# Designing a minibinder against a DUF3221 domain

A tyrosine on a beta strand, flanked by an isoleucine and a glutamate, marks this site on a DUF3221 domain-containing protein from Eubacteriales. The binder is an 85-residue, three-helix protein.

Target sequence: MDYIIEHEPSITGIVEKVEENFIMIYINTEGYPNGASCKVSLDVENDDSYTDVSVGDEVVVYYNGEIAESAPLQINTVYGITLKTPANRDIE

Starting binder: PSKNKRLYERHGPIFERLWREVVAEVYGDPDALADSEDGRNSRRVFLYVIMSDLEEDYSEEEVLKIAEEKAARFVNFLKARKAAQ

All structures and outcomes here are computer predictions, not measurements. Each candidate is made from, and compared with, the baseline, meaning the best design so far. Mutations are always in the binder, and target residues are marked as such.

## Ser2Leu, Tyr8Lys, Tyr48Leu and Arg73Tyr

Problem: Ser2 hydrogen-bonds to target Asn88, Tyr8 rests on target Ile91, Tyr48 lies against target Gly56, Ala87 and Ile91, and Arg73 bonds to the backbone of target Pro33. What happens when all four change?

Solution: Predicted affinity falls, and the candidate has no reliable pose. Stripping aromatic rings from around target Ile91 may contribute, but no mutation can be singled out.

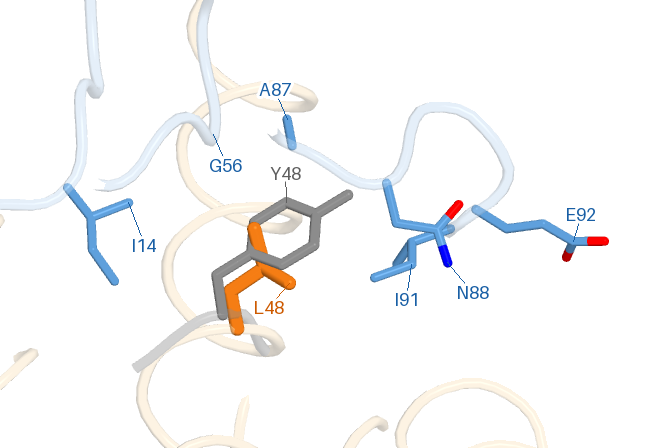
Tyr48Leu near target Gly56, Ala87 and Ile91, with the old side chain gray, the new one orange and target residues blue. In every panel, a dashed line is a polar contact in that particular model; the discussion ignores those that don't recur across predictions.

## Val45Ser

Problem: Val45, in helix 2, nestles against target Ile14, Glu16 and Tyr26. How does serine fare there?

Solution: Predicted affinity falls sharply, leaving the binding mode uncertain. A small polar side chain probably cannot replace valine's hydrophobic packing.

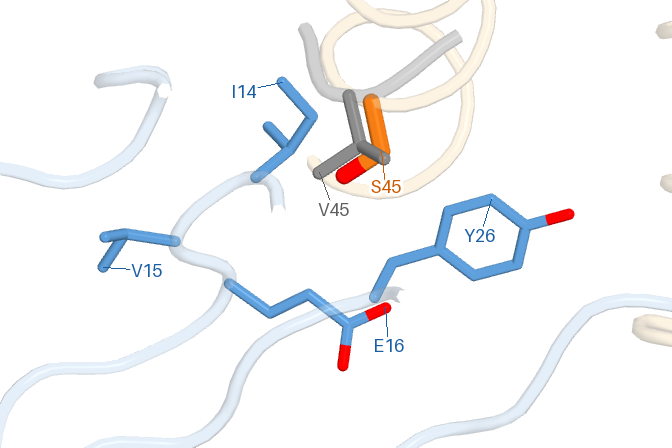
Val45Ser with target Ile14, Glu16 and Tyr26.

## Val45Ala

Problem: What if the same valine, lying on target Ile14, Glu16 and Tyr26, becomes alanine?

Solution: Again predicted affinity falls steeply, with no dependable pose. Alanine is nonpolar, so lost bulk is the likelier explanation for both results.

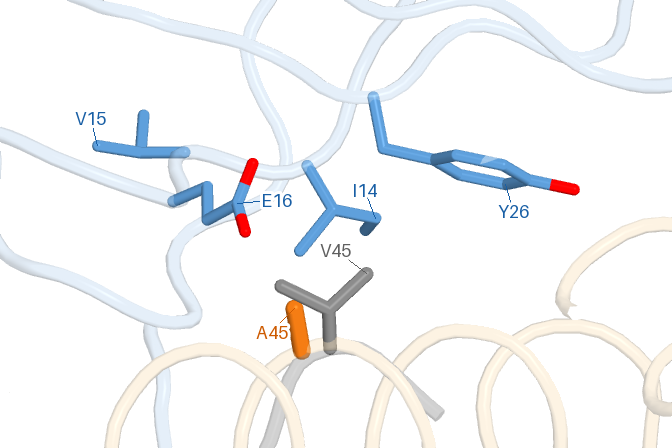
Val45Ala beside target Ile14, Glu16 and Tyr26.

## Val49Met

Problem: One helical turn along, Val49 touches target Ile14 and Tyr26. What does the longer methionine do?

Solution: Predicted affinity rises, and Val49Met joins the baseline. Met49 keeps the contact with target Tyr26 but loses Ile14, while binder Lys5 shifts from target Ile91 to Asn88. The flexible, sulfur-containing chain may fit the tyrosine ring better.

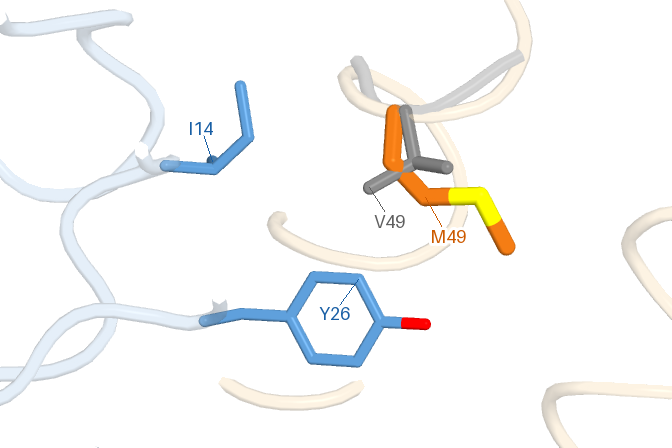
Val49Met with target Ile14 and Tyr26.

## Asn41His

Problem: Asn41, in helix 2, hydrogen-bonds to the backbone of target Glu16 and touches target Val55. Can histidine stand in?

Solution: A large fall in predicted affinity follows, and the binder cannot be placed with confidence. The bulkier ring may be unable to reproduce the amide's hydrogen bond.

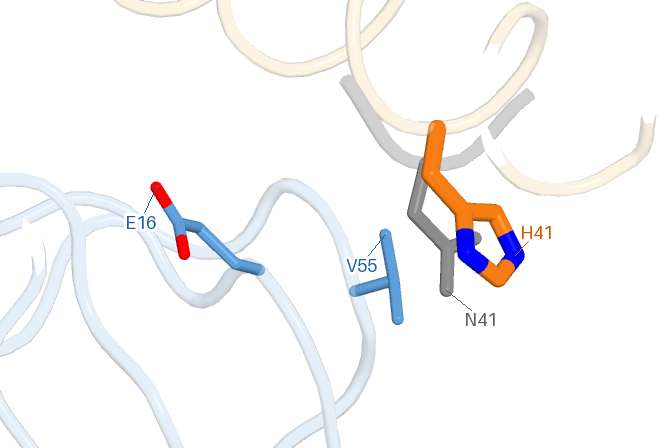
Asn41His near target Glu16 and Val55.

## Asn41Asp, Arg43Ile, Leu47Val and Phe77Val

Problem: Asn41 and Arg43 bond to the backbone of target Glu16 and Glu92 respectively, and Leu47 grazes target Ile91. Phe77, in helix 3, covers target Tyr26, Gly35 and Ala36. What is their combined replacement worth?

Solution: Predicted affinity falls heavily, and no trustworthy pose emerges. Lost hydrogen bonds, a new acid near target Glu16 and the missing ring are all plausible causes.

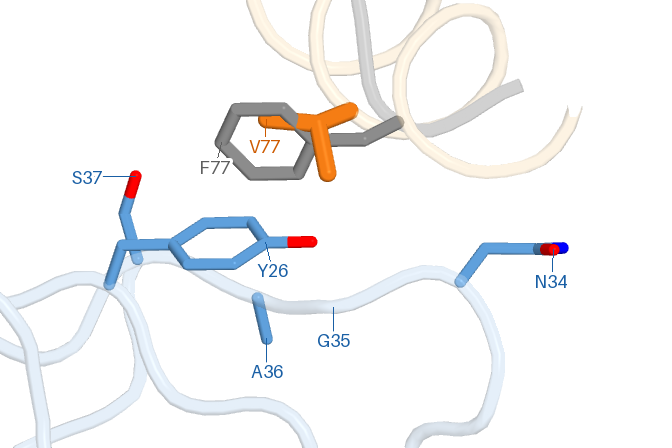
Phe77Val near target Tyr26, Gly35 and Ala36, with the variant laid onto the earlier design's pose.

## Lys5Gln

Problem: Lys5, in helix 1, touches target Asn88 and forms a salt bridge with target Asp90. What follows from removing its charge?

Solution: Predicted affinity falls. Gln5 hydrogen-bonds to target Asn88, which apparently does not repay the lost salt bridge in this baseline.

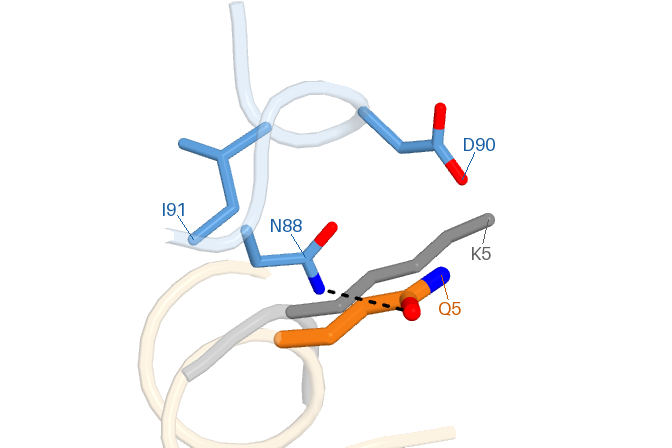
Lys5Gln with target Asn88, Asp90 and Ile91.

## Phe77Glu

Problem: Phe77 lies over target Tyr26, Gly35 and Ala36. How does glutamate compare?

Solution: The fall in predicted affinity is severe. Glu77 still touches target Tyr26 and bonds to Ser37, but sits near the like charge of target Glu16. Repulsion and lost aromatic packing probably both count. Elsewhere, binder Arg44 gains contact with target Glu92, and binder Lys5 leaves target Asn88.

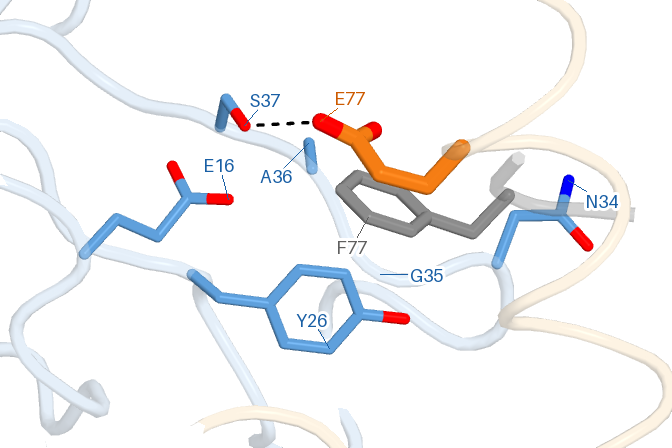
Phe77Glu with target Glu16, Tyr26 and Ser37.

## Asp38Ala

Problem: Asp38, in helix 2, makes a salt bridge with target Lys17. What does alanine change?

Solution: Predicted affinity falls markedly, and the pose becomes unreliable. The charge pair may help position the helix.

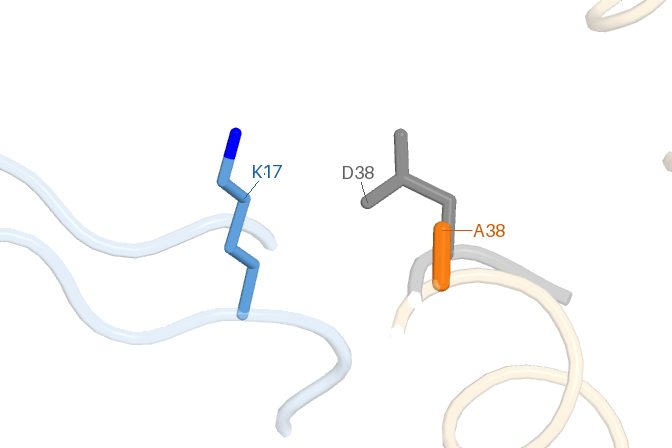
Asp38Ala beside target Lys17.

## Asn4Tyr, Lys5Gln, Tyr8Trp and Asn76Ala

Problem: In helix 1, Asn4 skims target Thr85, Pro86, Asn88 and Ile91, Lys5 pairs with target Asp90, and Tyr8 rests on target Ile91. Asn76, in helix 3, touches target Asn34. How do the four mutations fare together?

Solution: Predicted affinity rises, and all four enter the baseline. Tyr4 packs against target Thr85, Trp8 against Ile91 and Ala76 against Asn34. Gln5 makes only glancing contacts, and binder Arg44 gains packing on target Glu92. The larger rings may add useful surface, but credit cannot be divided, and Lys5Gln alone was unfavorable.

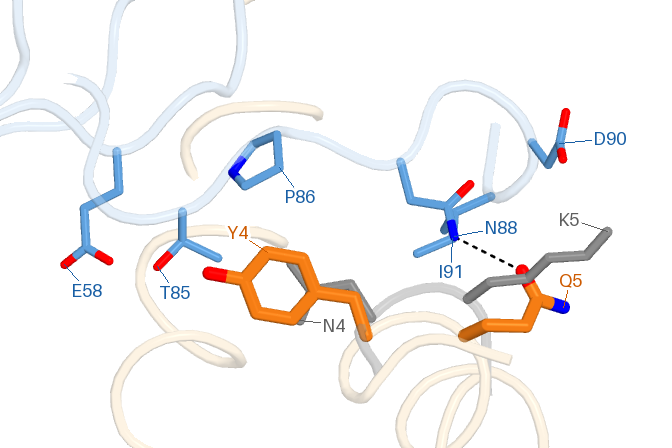
Asn4Tyr and Lys5Gln near target Thr85, Asn88, Asp90 and Ile91.

## Pro1Ser

Problem: Pro1, at the binder's tip, has no consistent target contact. Does serine make a difference?

Solution: Predicted affinity rises, so Ser1 is carried forward. Its backbone hydrogen-bonds to target Asn88, perhaps because removing the proline ring frees the terminus.

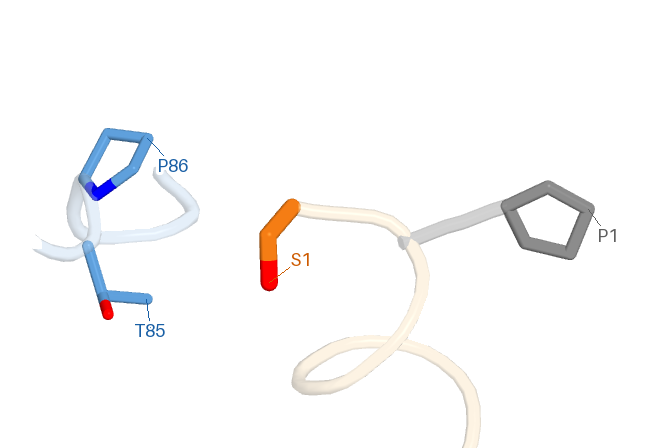
Pro1Ser near target Thr85 and Pro86, with the old binder laid onto the new pose.

## Gln5Arg

Problem: Gln5 now hydrogen-bonds to target Asn88. What does restoring a positive charge do?

Solution: Predicted affinity holds about level, and Gln5 stays. Arg5 only brushes target Asn88 and Ile91 and forms no salt bridge with Asp90, suggesting that charge alone is not enough.

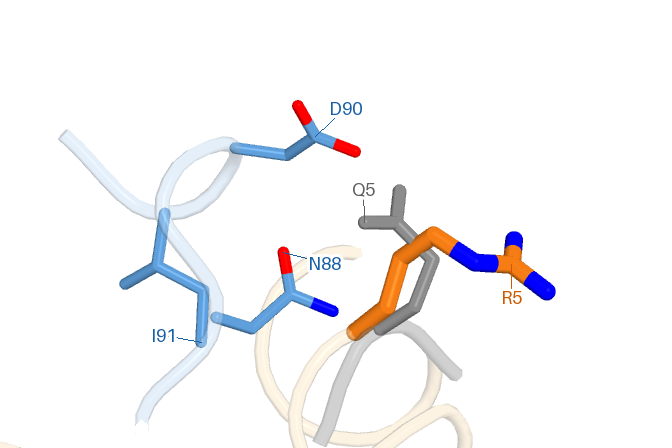
Gln5Arg with target Asn88, Asp90 and Ile91.

## Arg73His

Problem: Arg73, in helix 3, lies against target Asn34. How does the shorter histidine do?

Solution: Predicted affinity falls sharply. His73 still touches target Asn34, binder Lys70 gains a hydrogen bond to target Asn28, and binder Phe77 loses target Gly35. Helix 3 may sit differently, but these small changes do not explain so large a loss.

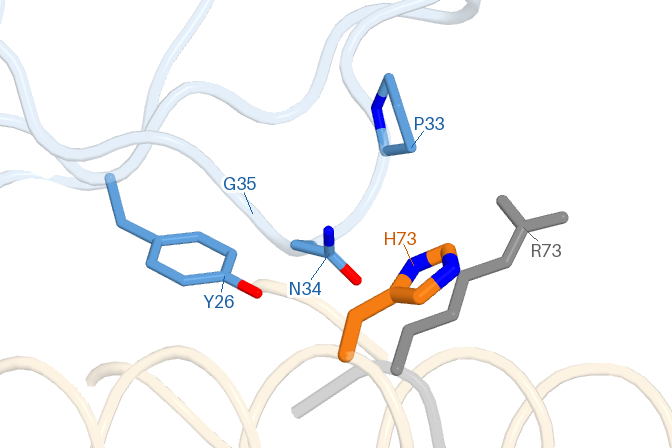
Arg73His near target Pro33, Asn34 and Gly35.

## Phe77Leu

Problem: Can leucine take over Phe77's place on target Tyr26, Gly35 and Ala36?

Solution: Predicted affinity falls a long way, with no convincing pose. Together with the glutamate and valine candidates, this suggests a need for a broad, flat ring, beyond hydrophobicity alone.

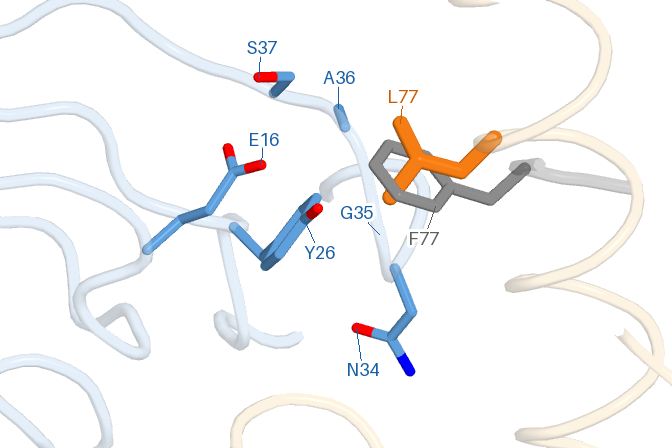
Phe77Leu with target Tyr26, Gly35 and Ala36.

## Tyr4Met

Problem: Tyr4 sits against target Thr85 and Ala87. What happens with methionine?

Solution: There is a steep fall in predicted affinity. Met4 makes only faint contact with target Thr85 and Asn88, so the rigid ring probably supplies packing that a slender chain cannot.

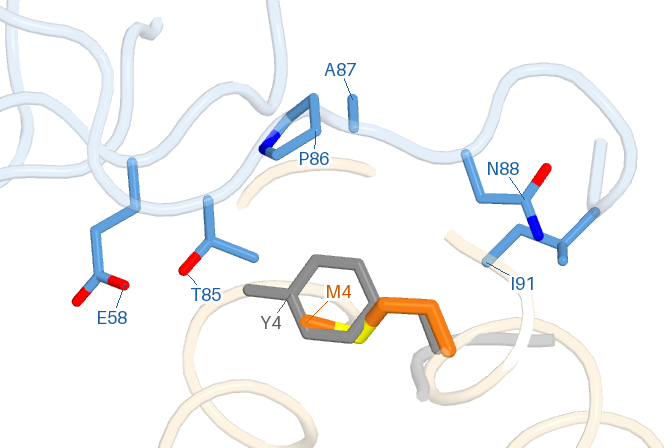
Tyr4Met near target Thr85, Ala87 and Asn88.

## Ser52Asn

Problem: Ser52, in helix 2, lightly touches target Ile14 and Glu58. What does asparagine change?

Solution: Predicted affinity is essentially unchanged, and Ser52 stays. Asn52 also grazes target Thr85, while binder Tyr4 gains contact with target Asn88 and binder Gln5 loses its bond there. The position seems peripheral.

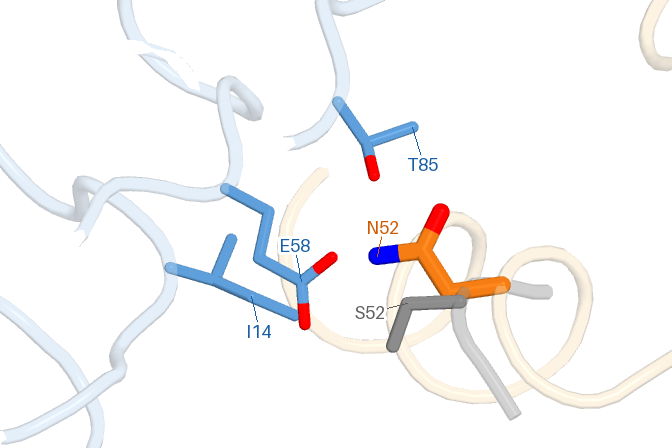
Ser52Asn with target Ile14, Glu58 and Thr85.

## What this target wants

The best design carries Pro1Ser, Asn4Tyr, Lys5Gln, Tyr8Trp, Val49Met and Asn76Ala. Its predicted affinity is far above the starting binder's, and its interface is modelled with confidence.

Best design: SSKYQRLWERHGPIFERLWREVVAEVYGDPDALADSEDGRNSRRVFLYMIMSDLEEDYSEEEVLKIAEEKAARFVAFLKARKAAQ

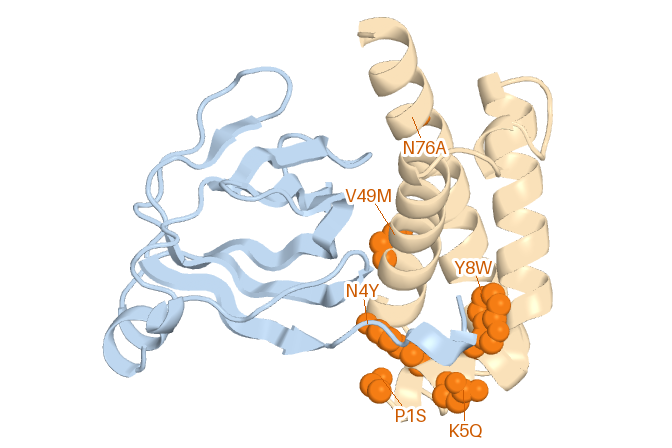
The whole final complex, with the target pale blue, the binder pale orange and side chains that differ from the start as orange spheres.

The predictions favor a hydrophobic cluster around target Tyr26: valine's bulk at binder position 45, methionine at 49 and an aromatic ring at 77, alongside the untested Phe74.

Along target Thr85 to Glu92, they favor tyrosine at binder position 4 and serine over proline at 1. Trp8 and Tyr48 cover target Ile91, and Arg44 pairs with target Glu92, though none is tested alone. Positions 5 and 52 allow some latitude, with the effect at 5 depending on context.

The predictions also favor keeping binder Asn41, Arg73 and Asp38, although Asp38's salt bridge is not among the best design's modelled contacts. They argue against shrinking Val45, giving up the rings at 4 or 77, putting histidine at 41 or 73, and placing an acid near target Glu16.